The target was a ferrous iron transporter FeoA-like domain-containing protein.

Target sequence: MKLEDMKCGDTATVVTVSGSGQLRKRVLDLGLTRGTEVKMIRIAPLGDPVEIELRGYRLTVRKTEASVIELENLVSASDRTESGEAAL

Starting minibinder sequence: HILKEIARYYIMKFRVKVDDILTIILDKILPEDEDEEDEDSEARLKKIEIRRIVNNILTYISEKIIYIVMLLQ

Here is the predicted structure of the unmutated complex.
């Protein structure tokens, strides 16, 4: 699945960045390298841009960039019981 | 309510432009080798750290702007 497919609150892990040249380089330089955990924070009204959280900071990325980031281990916000953990 | 959502949208668009400018600057001051096999190269890790610092400042400023917008409505 791709980063562009995430919904708000979803978490996943970067598997690979497809594409080539400057697009791939830019995405990797943003911190979206293999094994990086990402969380979808906010999606703009038209689905572009989107705000994600990774490595202790937030980024805003374009849909074109999100379309080349392949993910694994998607955990949907609806499937996660985060409210119980927040009680601590 | 509507004002807050409009402000968040324009902040997101602004942050995209800031990240574009950062990419240009970081490519000039931390040039990378053509050999980009190592996704965790020293140059890339330095670019990521600088990006982390700048984006945390931007997040702080963004939340202050949103807070002010909420007070005005």
């Amino acid at each position: 699945m791709k980063l562009e497919d995430m919904k708000c609150g979803d978490t996943a892990t970067v598997v690979t960045v497809s594409g080539s040249g400057q697009l791939r380089k830019r995405v990797l330089d943003l911190g979206l390298t293999r094994g990086t955990e990402v969380k979808m924070i906010r999606i703009a009204p038209l689905g572009d841009p989107v705000e994600i959280e990774l490595r202790g900071y937030r980024l805003t990325v374009r849909k074109t960039e999100a379309s080349v980031i392949e993910l694994e281990n998607l955990v949907s916000a609806s499937d996660r019981t985060e409210s119980g953990e927040a009680a601590l | 309510h509507i004002l807050k959502e409009i402000a968040r949208y324009y902040i997101m668009k602004f942050r995209v432009k800031v990240d574009d400018i950062l990419t240009i600057i970081l490519d000039k001051i931390l040039p990378e080798d053509e050999d980009e096999e190592d996704e965790d190269s020293e140059a890339r890790l330095k670019k990521i750290e600088i990006r982390r610092i700048v984006n945390n400042i931007l997040t702080y400023i963004s939340e202050k702007i949103i807070y002010i917008v909420m007070l005005l409505q």

All structures and binding outcomes were computed predictions, not measurements.

The first mutant changed the binder's Y to G at position 9 and M to L at position 12. Y9 had rested on target A44 and P45, and M12 on target R42, A44, P49, V50 and T60. The mutant was predicted to perform worse than the starting design, which remained the template. G9 only grazed P45, while L12 reached target E51 but left P49 and V50. Lost packing, or glycine's flexibility in a helix, may have been responsible.

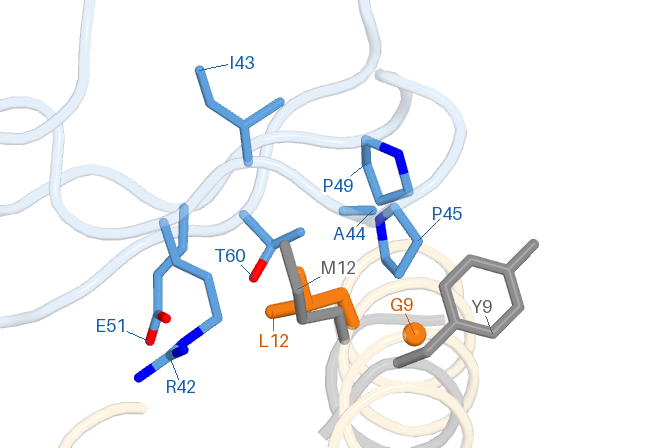
Y to G at 9 and M to L at 12 (old side chains gray, new orange), with target residues including R42, A44, P45 and P49 in blue. These views use one predicted model apiece and draw its polar contacts as dashes; the text follows the consensus of the predictions, so the two can differ.

Next came M to R at position 12 and K to E at position 47. M12 had covered the target patch around P49, and K47 had formed a salt bridge with target D29. The pair was predicted to weaken binding. R12 retained only P49, E47 faced the like-charged D29, and binder Y9 and R15 lost contacts. Reduced packing and charge repulsion could both have contributed.

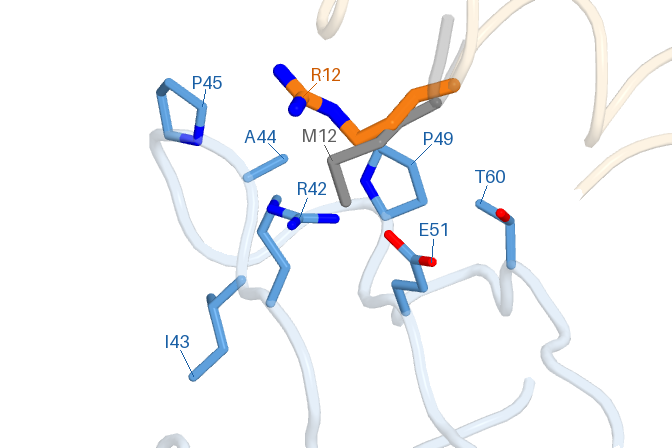
M to R at 12, with target R42, A44, P49 and T60.

V to L at position 16 was paired with T to S at position 23. V16 had touched target P49, T60 and R62, while T23 scarcely reached target R26. This mutant was modelled as binding more tightly and became the template. L16 added target V61 and S23 hydrogen-bonded to R26, although binder Y9 left target P45. Leucine's longer reach, the hydrogen bond, or both probably helped.

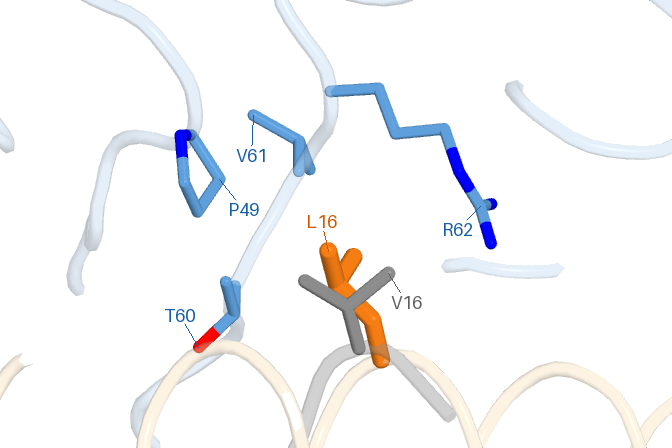
V to L at 16, with target P49, T60, V61 and R62.

D to N at position 19 came with R to H at position 51. The D19 backbone had hydrogen-bonded to target R26. R51 had lain near that same arginine, touching target L30 and bonding to the target D29 backbone. The prediction was likely better binding, and both substitutions were carried forward. N19 and H51 each settled against L30. Relief of repulsion from R26 may have outweighed packing lost elsewhere on target D29 and Y57.

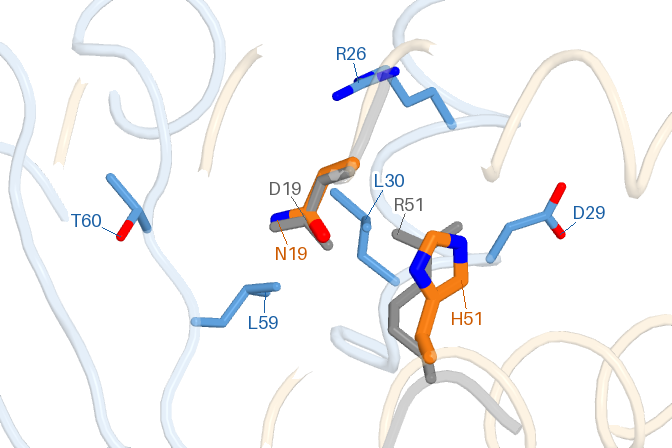
D to N at 19 and R to H at 51, with target R26, D29 and L30.

M to R at position 12 was then combined with L to Q at position 16, replacing two hydrophobic side chains that shared target P49 and T60. In the model, this hurt binding badly. R12 kept only target A44 and P49, and Q16 only P49. The polar replacements seemed unable to cover the patch.

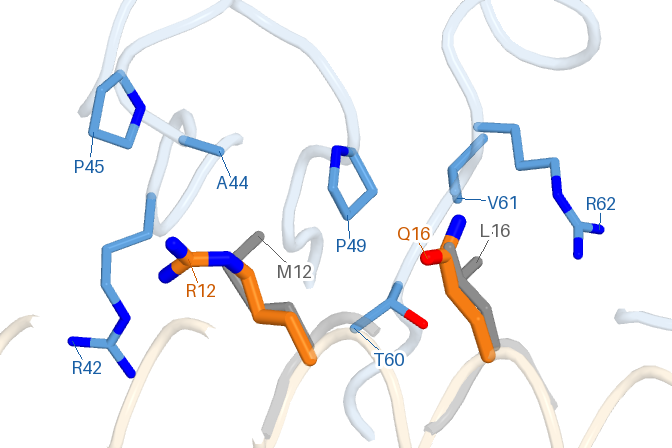
M to R at 12 and L to Q at 16, with target A44, P49, T60 and V61.

Another mutant carried R to W at position 15 and N to S at position 19. R15 had hydrogen-bonded to the target R58 backbone, and N19 had touched target L30. Judged against the template, its predicted hold was far looser. W15 lay against target R58 and T60 without that bond, while S19 exchanged L30 for a backbone hydrogen bond to target R26. Aromatic bulk may have been a poor substitute for arginine's polar contact.

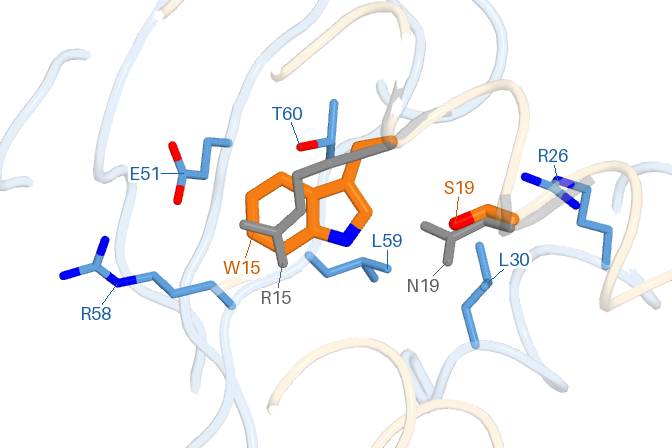
R to W at 15 and N to S at 19, with target R26, L30, R58 and T60.

D to T at position 20 accompanied I to D at position 48. D20 had formed salt bridges with target R26 and R62, and I48 had nestled against target D29, G31 and R55. The mutant was predicted to perform far worse than the template. T20 kept a hydrogen bond to R62, and D48 traded the packing for a salt bridge with R55. That new charge pair apparently could not repay the losses.

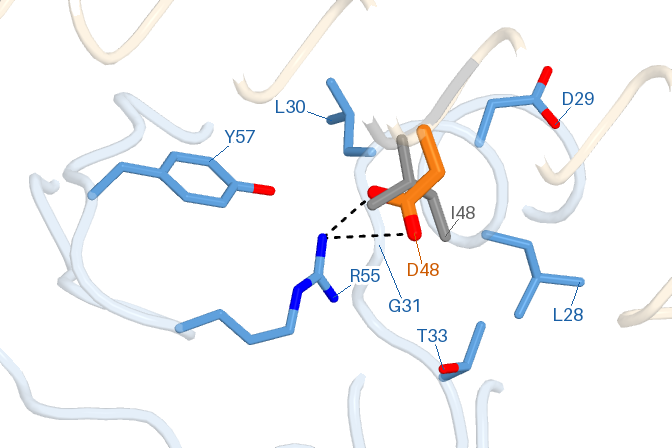
I to D at 48, with target D29, G31 and R55.

Milder substitutions followed, D to N at position 20 and I to V at position 48, involving the same salt bridges and packing. These were predicted to weaken binding greatly. N20 only hydrogen-bonded to target R26, and the shorter V48 missed target R55. Both mutants at these positions removed the charge at 20 and cost binder M12 its contact with target T60. The charge probably mattered, but its effect was never separated from that of I48.

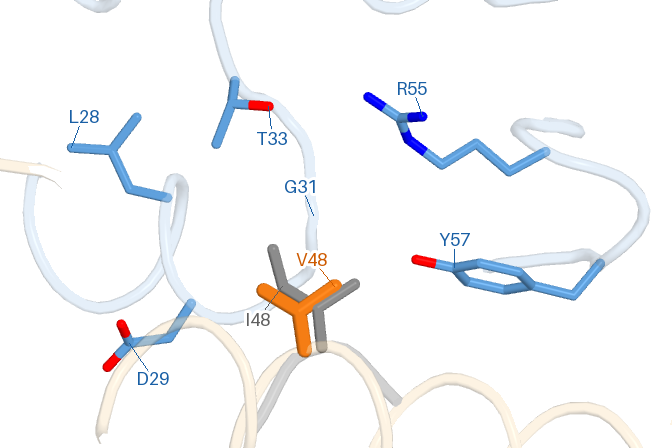
I to V at 48, with target D29, G31 and R55.

H to S at position 1 and E to D at position 37 altered loop residues with no lasting target contact. The mutant was computed to bind more tightly and became the template. S1 still made no stable contact and D37 merely brushed target R24, so the contacts did not explain the gain.

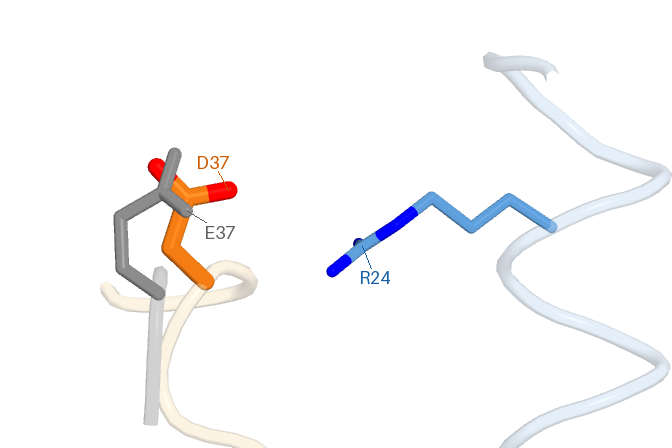
E to D at 37, with target R24.

M to D at position 12 was tried with E to W at position 32. M12 had spanned the target patch including R42, P49 and T60, while E32 sat near the like-charged target D29. The prediction was likely no change, and the template was kept. D12 retained P49 and formed a salt bridge with R42, while W32 found no stable partner. The bridge, or removal of repulsion at 32, may have offset the lost packing.

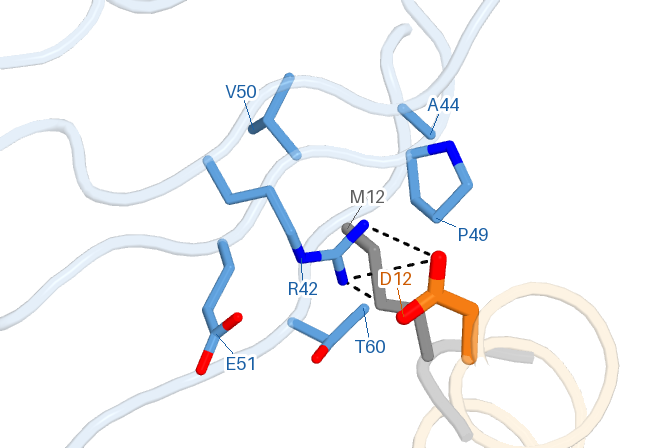
M to D at 12, with target R42, P49 and T60.

Then came R to M at position 15 and E to D at position 39. R15 had bonded to the target R58 backbone. E39, in the loop, had formed salt bridges with target R24 and R34 and leaned on target L28 and T33. The pair hurt predicted binding. M15 only skimmed target T60, and the shorter D39 lost both bridges. Either loss of polar contacts could have contributed.

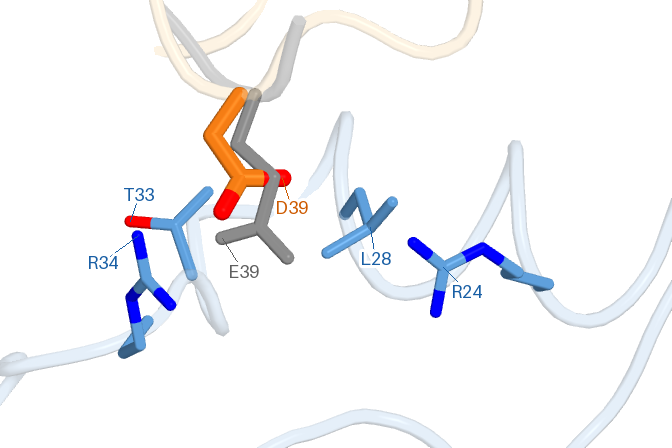
E to D at 39, with target R24, L28, T33 and R34.

E to L at position 36 was joined by N to F at position 56. E36 had lightly touched target R24, and N56 target G56 and Y57. The modelled hold was looser than the template's. L36 met target K25, but F56 had no stable contact. The cost may have been indirect, since binder I48 left target R55 and binder E39 lost its bridge to target R34.

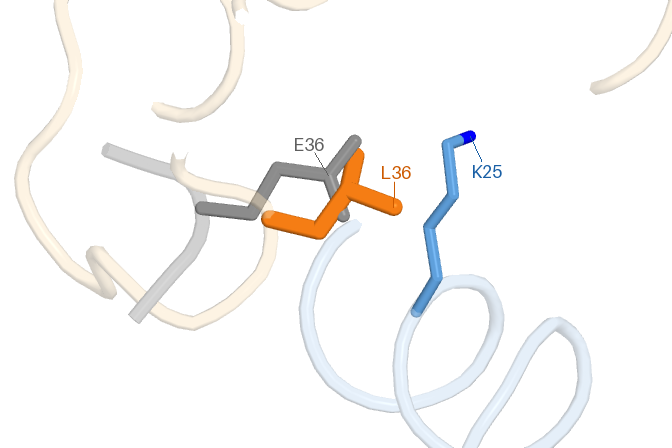
E to L at 36, with target K25.

E to Q at position 32 and E to P at position 39 removed two loop charges, one near target D29 and the other paired with target R24 and R34. The mutant was predicted to perform on par with the template and was not adopted. Q32 rested on target K25, while P39 made no lasting contact. Either E39 mattered less than its contacts suggested, or neutralizing position 32 compensated.

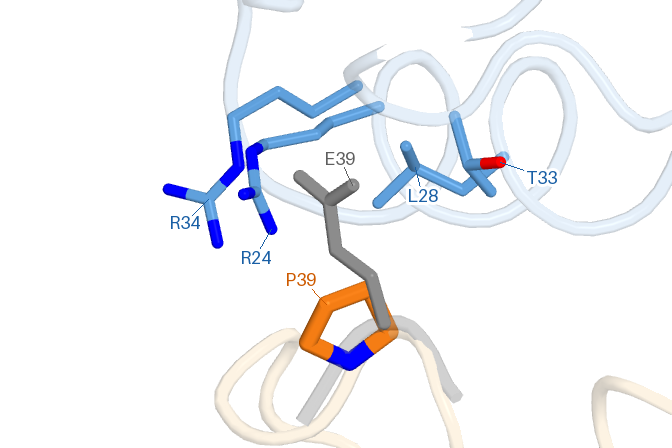
E to P at 39, with target R24, L28, T33 and R34.

R to Y at position 8 was combined with N to Y at position 19. R8 had lain against target R42 despite their like charges, and N19 in this template only grazed target R26, L59 and T60. The substitutions were predicted to weaken binding. Y8 stayed on R42, and Y19 packed against target L30, L59 and T60, bonding to the T60 backbone. The rings may have shifted the fit, as binder M12, E39 and I48 all lost contacts.

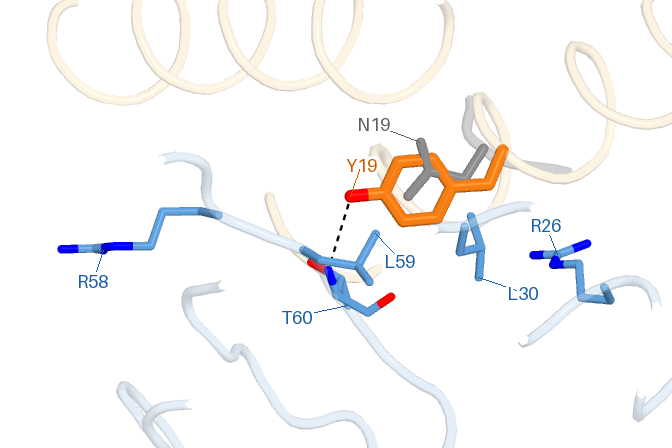
N to Y at 19, with target R26, L30, L59 and T60.

R to E at position 8 went with N to T at position 56. R8 had touched target R42, and N56 had brushed target G56 and Y57. The mutant was expected to bind less tightly than the template. E8 gained a salt bridge with R42 and T56 still grazed Y57, so local contacts offered little explanation, although binder I48 again left target R55.

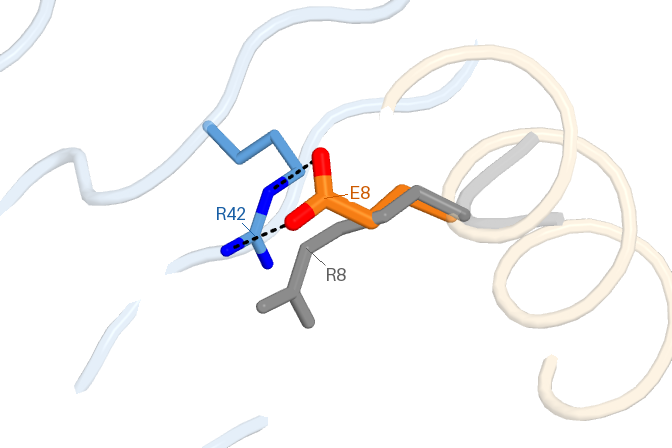
R to E at 8, with target R42.

K to R at position 47 was paired with R to K at position 52. K47 had formed a salt bridge with target D29, and R52 had rested on target Y57. The prediction was likely no change, and the template stood. Both contacts survived, and K52 added a hydrogen bond to the target R55 backbone. Either long, positive side chain seemed to serve at these positions.

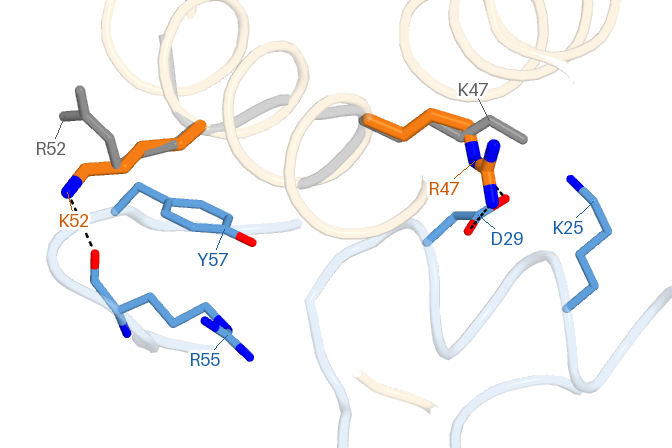
K to R at 47 and R to K at 52, with target K25, D29, R55 and Y57.

The best design carried the new residues S1, L16, N19, S23, D37 and H51. It was predicted to bind far better than the start, with a confidently modelled interface.

Final sequence: SILKEIARYYIMKFRLKVNDILSIILDKILPEDEDEDDEDSEARLKKIEIHRIVNNILTYISEKIIYIVMLLQ

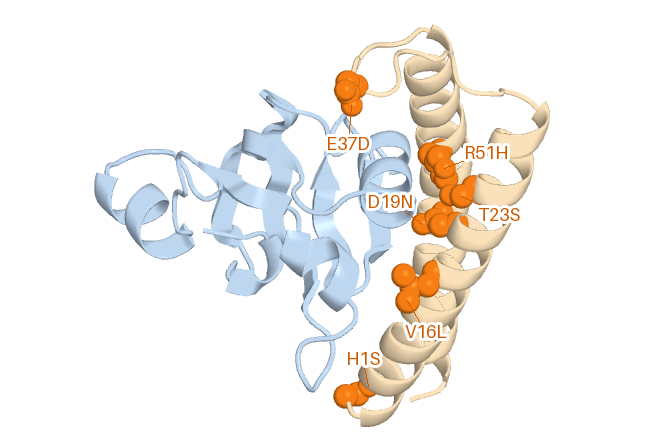
The final complex, with the target pale blue, the binder pale orange and side chains that differ from the start as orange spheres.

The predictions favored hydrophobic side chains at binder positions 12 and 16, with methionine and leucine covering the target around P49 and T60, although aspartate at 12 was tolerated alongside W32. Along the same helix, they favored R15 bonding to the target R58 backbone, a negative D20 pairing with target R26 and R62, and small polar residues at 19 and 23. On the second helix, they favored a positive residue at 47 facing target D29, isoleucine at 48 reaching target R55, and histidine at 51 against target L30. Binder E39 was well connected but replaceable in one pairing.

Disfavored mutants included those with glycine at 9, arginine at 12, glutamine at 16, a hydrophobic residue at 15, tyrosine at 19, or a neutral residue at 20 with a smaller one at 48. Because substitutions always came in pairs, each single-position preference remained an inference.